Side-chain swaps in a minibinder against a PqqD family protein

A surface that mixes charged groups, nonpolar side chains and exposed backbone poses a problem of compensation: a binder must cover the nonpolar parts while replacing the hydrogen bonds that polar groups otherwise make with water. The site examined here, on a PqqD family protein from Muribaculaceae, spreads this mixture across helices, strands and loops. Every structure and binding outcome described below is computed rather than measured.

The target sequence is: MKLKANLKLRKVGRNYMLVDVSDADANITDVYTLNETAAFVWNAAADHGVHAETLASLVCEEYDVSNDIALSDIKSILQTWRLSGLIVD

The starting minibinder, 66 residues long, is: RRSYKNIDQSSFLPAVADIAEEEPGNLSASIQAAIERVKKGEPISKKGERILKKFFKKAVLEEEEQ

This is the structural model for those sequences.
């Protein structure tokens, strides 16, 4: 399980935009916005791999949150990303 | 440690108002009109939505060069 290739995450205003750069001209229908914490998780997954418990530990290290809550939220967002085609096998 | 809220992914249109306020610059009249409709909660055309997505996708690509 890994992040889809050719996705770029950039801060735009207070949010982050996740954009597929492989087709810059023609396909503009797949633009996602992430809040700051989701962007942190995305970058952590890019650096450390898509592993829920690893990502939860990293979130707890950076944010004032319990591991149980972080793990639950990470499992939820990873499922959302997989269903959206942002995480692939 | 930072204050935790949640981990969230949202659709593009609800975030447009925040994004537009944080990216001031020369906006075309059609982009400005589409942004104003989104801020008011008014429906926009599929063409208007496409124009907004193209504009912000371009902004993301330009920030990569910095």

The binder's N-terminal loop runs along the target's helices and adjoining loops, while its first and third helices face the target's strands and the loops between them. Each step applies swaps to the best design so far, called the baseline. Swaps always name binder residues.

Step 1, D8A/E23W/K57R, is predicted to bind better and becomes the baseline. In the binder's third helix, R57 keeps the lysine's contact with target V19 and its hydrogen bond to the backbone of target D23, and adds a bond to the backbone of target D20. Arginine's broad guanidinium group is well suited to bridging carbonyls. Binder loop residue W23 rests on target V12, where glutamate had no lasting partner, and A8 preserves the backbone bonds to target N35. Either new contact may help, but their effects are not separated.

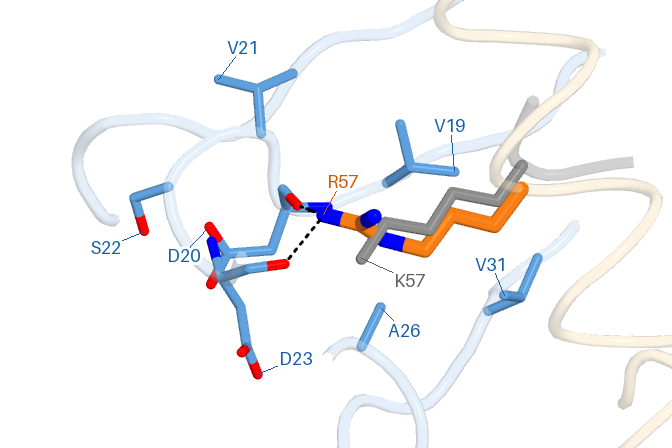
K57R near target V19, D20 and D23, with the old side chain in gray, the new one in orange and target residues in blue. These views use one predicted model apiece and draw its polar contacts as dashes; only those that persist from model to model count as bonds in the text.

Step 2, F12Q/E22V/F56S, gives a poorer predicted binder and is dropped. In the baseline, F12 in the first helix covers target V31, F56 in the third covers target M17, and loop residue E22 forms a salt bridge with target R14. The variant cannot be placed reliably, so its contacts are unknown. Removing aromatic cover and a charge pair together is a plausible cause.

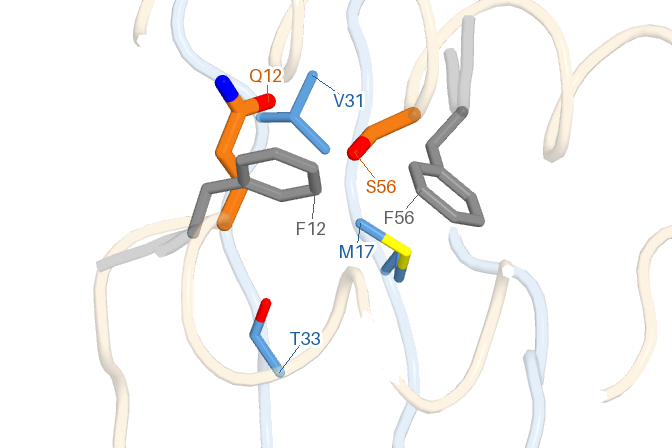
F12Q and F56S beside target M17, V31 and T33.

Step 3, R2P/K54R, is a predicted loss, and the baseline stands. In the N-terminal loop, binder R2 forms salt bridges with target E36 and E62 and pairs its backbone with target E62 and D64. Proline offers neither a positive charge nor a backbone NH. Since K54 in the third helix has no stable contact to lose, R2P is the likelier cause, although the variant has no dependable pose to confirm it.

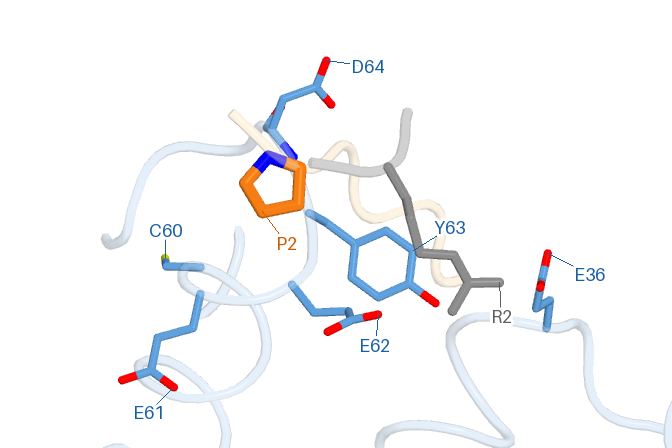
R2P, overlaid on the earlier design's pose, near target E36, E62, Y63 and D64.

With R1N/R2I/E64W in step 4, the modelled interface deteriorates and the swaps are discarded. In the baseline, R1 lies along target E62, Y63 and D64, R2 holds its salt bridges, and E64 in the C-terminal loop pairs with target R10. The variant's placement is uncertain, but stripping complementary charge from both ends of the binder could explain the result.

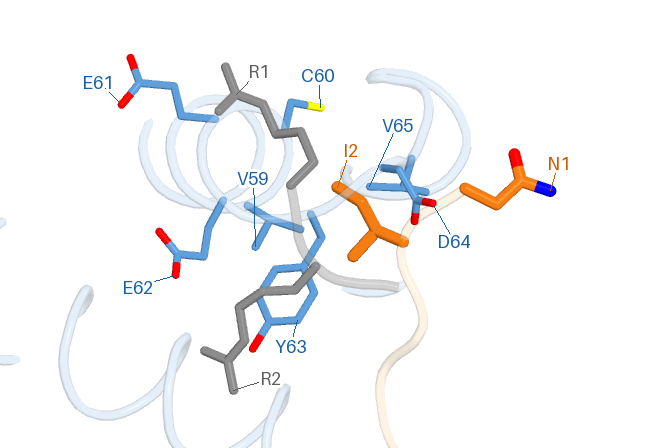
R1N and R2I, overlaid on the earlier design's pose, beside target E61, E62, Y63 and D64.

Step 5, S10P/V60A, leaves predicted binding about the same and is not kept. Binder loop residue S10 hydrogen-bonds to target T33, whereas P10 lies against target Y32, T80, W81 and L86, and binder S11 takes over the backbone pairing. Binder A8 loses its backbone pairing with target N35. In the third helix, A60 exchanges valine's contacts with target R10 and M17 for target V19. The loop appears to shift, with gains and losses roughly cancelling.

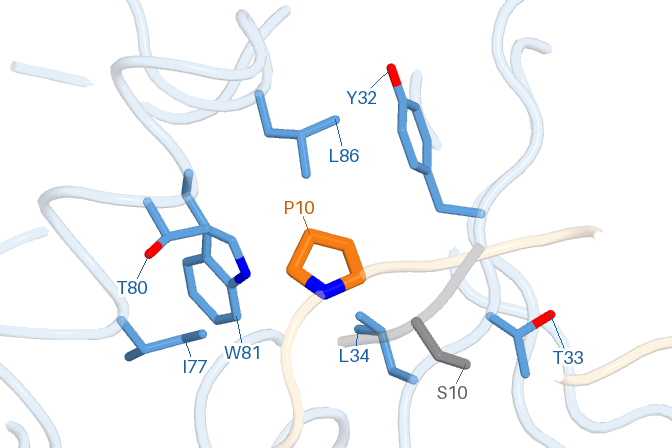
S10P among target Y32, T33, T80, W81 and L86.

Step 6, Y4R, is expected to be a weaker binder and is set aside. In the N-terminal loop, the tyrosine ring nestles among target T37, V59, Y63 and V65, and the residue hydrogen-bonds to target D73. Arginine could in principle pair with that aspartate, yet no reliable bound arrangement emerges. This suggests that a flexible, charged chain is a poor substitute for a ring in this largely nonpolar recess.

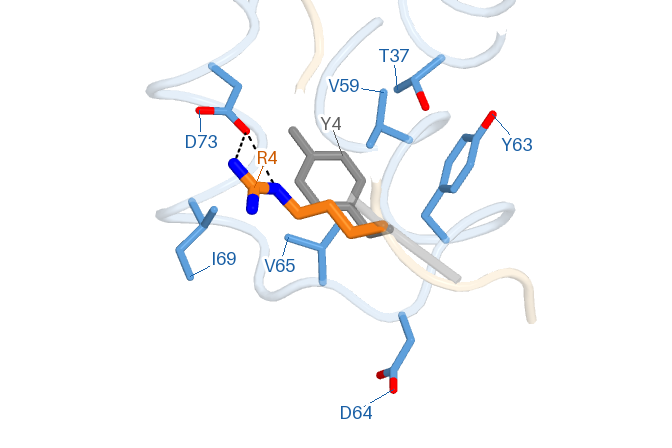
Y4R among target T37, V59, Y63, V65 and D73.

Step 7, D18F/R57D, is predicted to bind worse, so the baseline stays. Binder D18, in the first helix, only grazes target N15, while R57 bonds to the backbone of target D20 and D23. Aspartate cannot donate those bonds and would bring negative charge toward an acidic stretch. That explanation is tentative, since the variant's pose is unresolved and D18F may contribute.

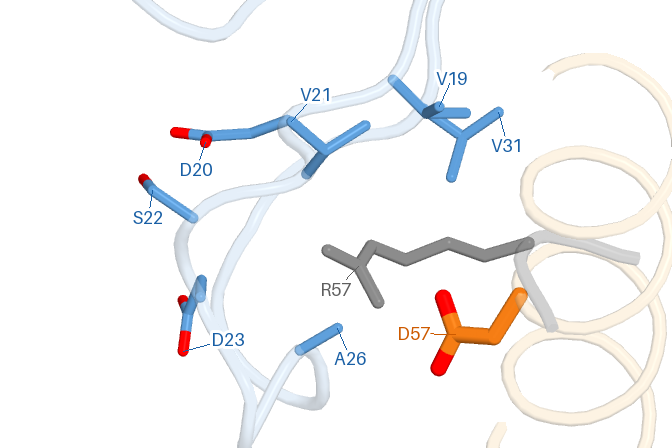
R57D, overlaid on the earlier design's pose, near target V19, D20 and D23.

Step 8, Q9M/K53R, brings a predicted gain and is carried forward. Binder loop residue Q9 touches target Y32 and L34 and hydrogen-bonds to target W81. Methionine gives up that bond but makes nonpolar contact with target Y32, L34, W81 and L86, a setting that probably suits a thioether better than an amide. In the third helix, R53 trades lysine's salt bridge with target D30 for a bond to the backbone of target T29. Neither swap can take sole credit.

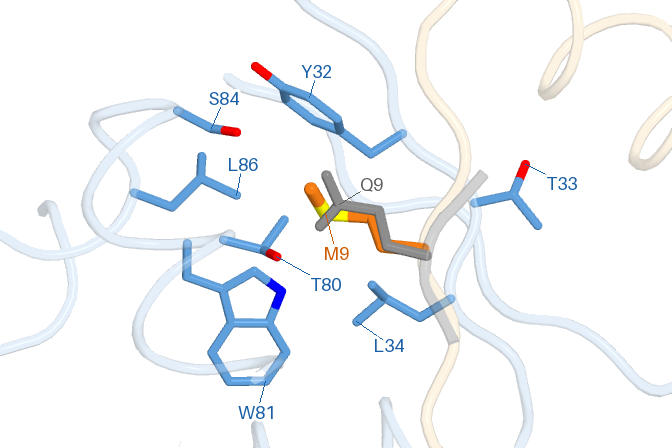
Q9M among target Y32, L34, W81 and L86.

Step 9, Y4H/I7L, makes no appreciable difference to predicted binding, and the baseline is retained. Binder H4 keeps the bond to target D73 and the contact with V65, but no longer reaches target T37, V59 or Y63. Further along the loop, L7 occupies isoleucine's pocket between target A38, D73, I74 and I77 and also touches target T37 and V41. Both swaps may be tolerated, or one may offset the other.

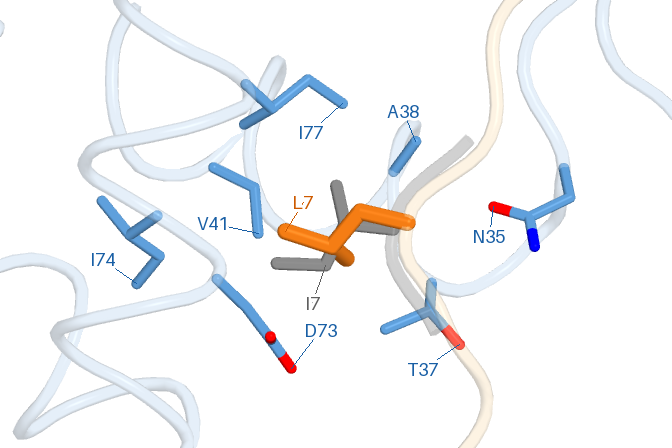
I7L among target T37, A38, V41, I74 and I77.

In step 10, R2K/E63L is predicted to bind about as well as the baseline and is not adopted. Binder K2 preserves the salt bridges with target E36 and E62 and the backbone pairing, though not the hydrogen bond to target Y63. Positive charge therefore seems more important here than arginine itself. In the C-terminal loop, L63 loses glutamate's salt bridge with target R10 but bonds to that residue through its backbone.

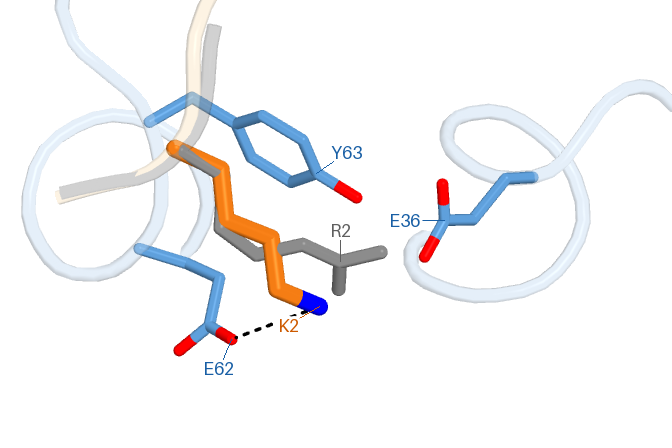
R2K beside target E36, E62 and Y63.

Step 11, I7K/A59Y, yields neither a predicted gain nor a loss and is not carried forward. Binder K7 gives up the pocket contacts and merely brushes target N35 and A38, while binder N6 and A8 lose bonds to target N35. In the third helix, Y59 adds a hydrogen bond to target R10 and lies against target R10 and V12. These additions, with new contacts from binder A8 to target I77 and T80, may mask a cost at position 7.

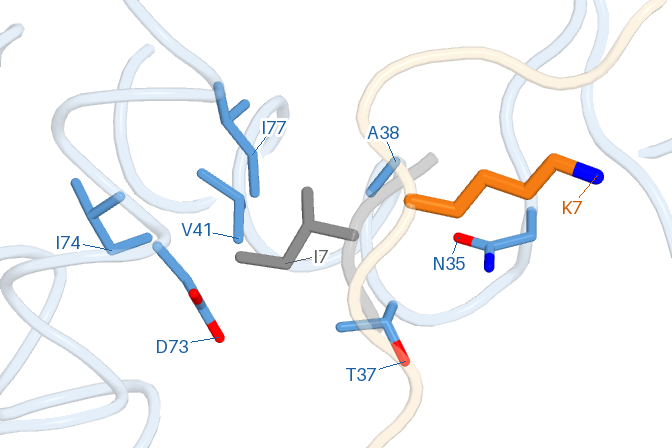
I7K with target N35, A38, D73, I74 and I77.

Step 12, S10A/F12Y/L61N, produces a poorer predicted binder and is dropped. Binder A10 and Y12 retain their predecessors' contacts with target T33 and V31, respectively, and N61 in the third helix loses only a glancing contact with target V21. Elsewhere, binder E22 and W23 lose touch with target V12 and M17, respectively. The contacts at the swapped positions do not explain the result.

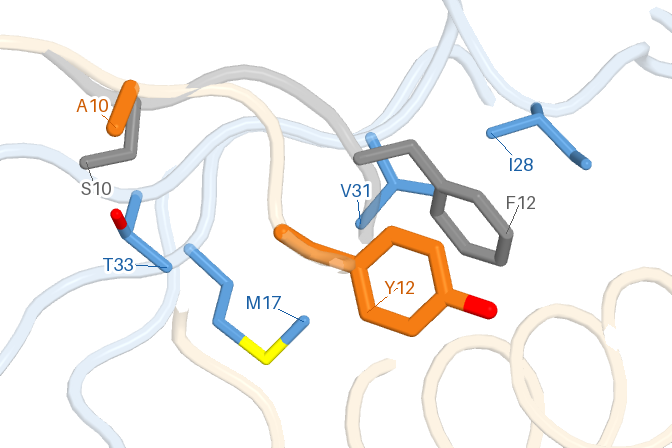
F12Y and S10A near target M17, I28, V31 and T33.

The modelled interface deteriorates with I7Q/F56T/R57V in step 13. 

Step 13, I7Q/F56T/R57V, is a predicted loss and leaves the baseline in place. Binder Q7 only skims the pocket's rim, and T56 scarcely reaches target M17, which phenylalanine covered. Binder V57 touches target V19 and T29 but cannot reproduce arginine's bond to the backbone of target D23. Each swap removes an interaction, so the cost may be shared.

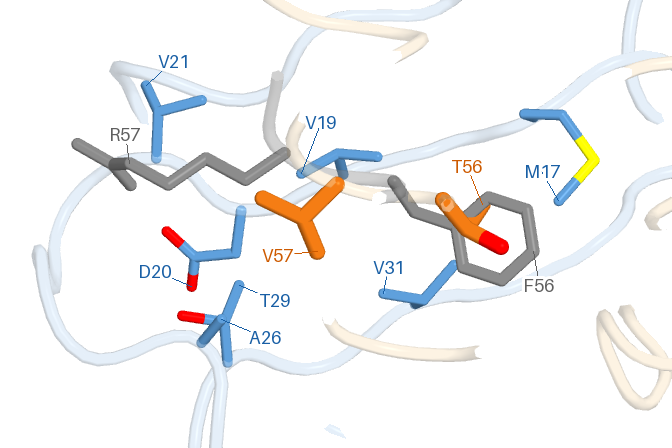
R57V and F56T near target M17, V19, T29 and V31.

Step 14, R50Y/R57E, is expected to be a weaker binder and is discarded. Both swaps remove positive charge from the third helix. Binder Y50 finds no lasting partner where arginine touched target N27, and E57 lies against target I28 and V31 without the bond to the backbone of target D23. As in steps 7 and 13, losing the hydrogen-bond donor at position 57 is a plausible cause, though not an isolated one.

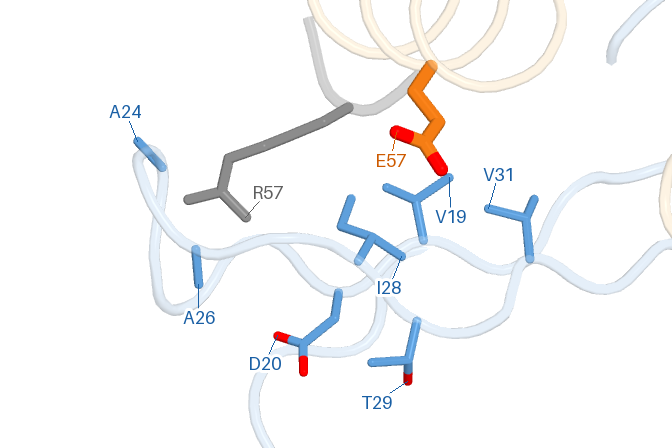
R57E near target V19, D20, I28 and V31.

With S10P alone in step 15, the modelled interface improves, giving a new baseline. Proline loses serine's backbone pairing with target T33 and instead lies along target T33, L34 and N35. Binder M9 moves from target L34 and L86 toward I77, binder F12 gains contact with target M17, and binder D18 bonds to target N15. Proline's rigidity may favor this loop arrangement. Its different placement in step 5, alongside V60A and before Q9M/K53R, suggests that the benefit depends on context.

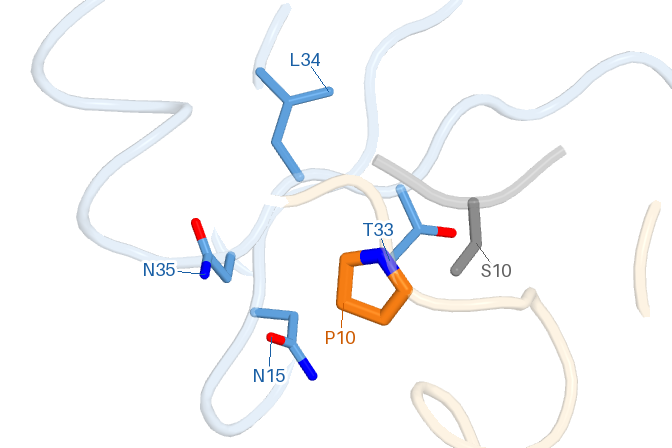
S10P beside target T33, L34 and N35.

Step 16, I7H, is predicted to bind far worse and is rejected. In the baseline, I7 fills the pocket lined by target T37, A38, V41, D73, I74 and I77, whereas the variant has no trustworthy pose. A flat, polar imidazole probably fits this mostly aliphatic space badly. Lysine's milder outcome in step 11 could reflect its flexibility, the accompanying A59Y, or a loop not yet stiffened by proline.

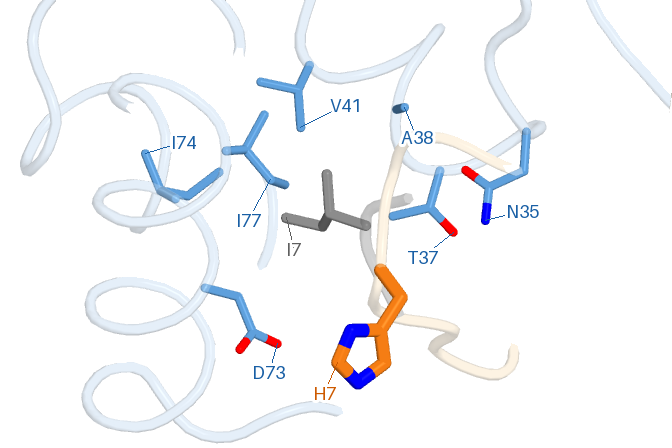
I7H among target T37, A38, V41, D73, I74 and I77.

Step 17, R1S/E63S, gives a better predicted binder and is kept. At the N-terminus, S1 stays against target Y63 and D64 but loses arginine's salt bridge with D64 and its bonds to the target backbone. Binder S63 gives up the salt bridge with target R10, while its backbone and that of binder L61 now bond to target K8. Binder Y4 also gains a backbone bond to target D64. Exposed salt bridges near flexible chain ends may be worth less than these backbone interactions, though the two swaps are not separated.

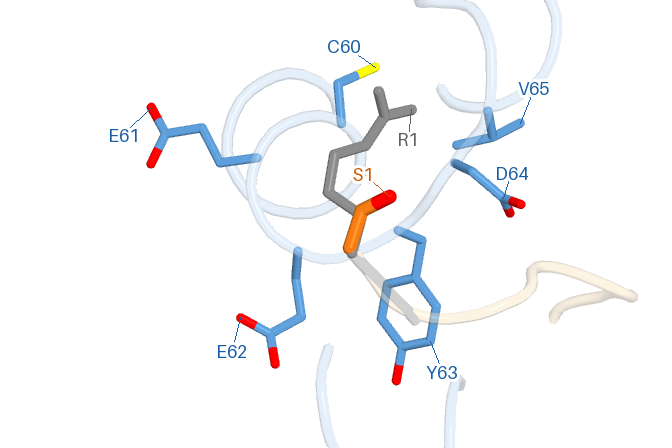
R1S beside target C60, E61, E62, Y63 and D64.

The design from step 17 is the best overall and is predicted to bind far better than the start. It carries R1S/D8A/Q9M/S10P/E23W/K53R/K57R/E63S, and its sequence is: SRSYKNIAMPSFLPAVADIAEEWPGNLSASIQAAIERVKKGEPISKKGERILRKFFRKAVLESEEQ

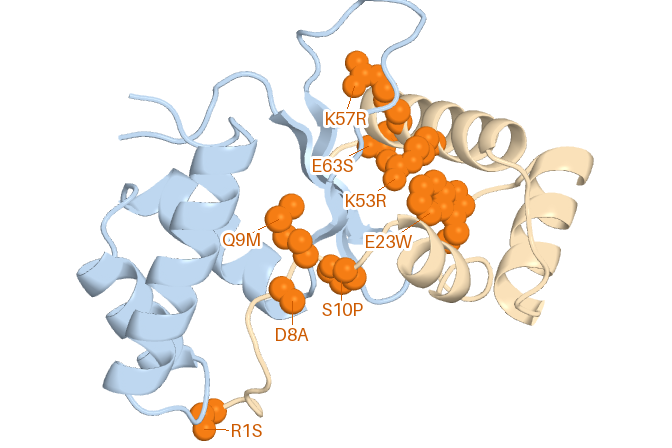
The whole final complex, with the target in pale blue, the binder in pale orange and side chains that differ from the start as orange spheres.

The predictions favor a binder anchored through its N-terminal loop. That loop needs a positive side chain at position 2 for target E36 and E62, a hydrogen-bonding ring at position 4 near target D73, and preferably isoleucine or leucine at position 7 between the target's helices. Small A8 preserves backbone pairing with target N35, nonpolar M9 meets target Y32 and W81, and P10 helps in this context.

Across the target's strands, the favored designs keep aromatic residues at binder positions 12, 23 and 56 over target V12, M17 and V31, and arginine at position 57 for the backbone of target D20 and D23. These preferences rest on combined swaps, as does the finding that serine suffices at binder positions 1 and 63. The predictions argue against removing the charge at binder position 2, placing acids or valine at 57, or putting small polar residues at 56. The clearest swaps to avoid, each tested alone, are arginine at position 4 and especially histidine at position 7.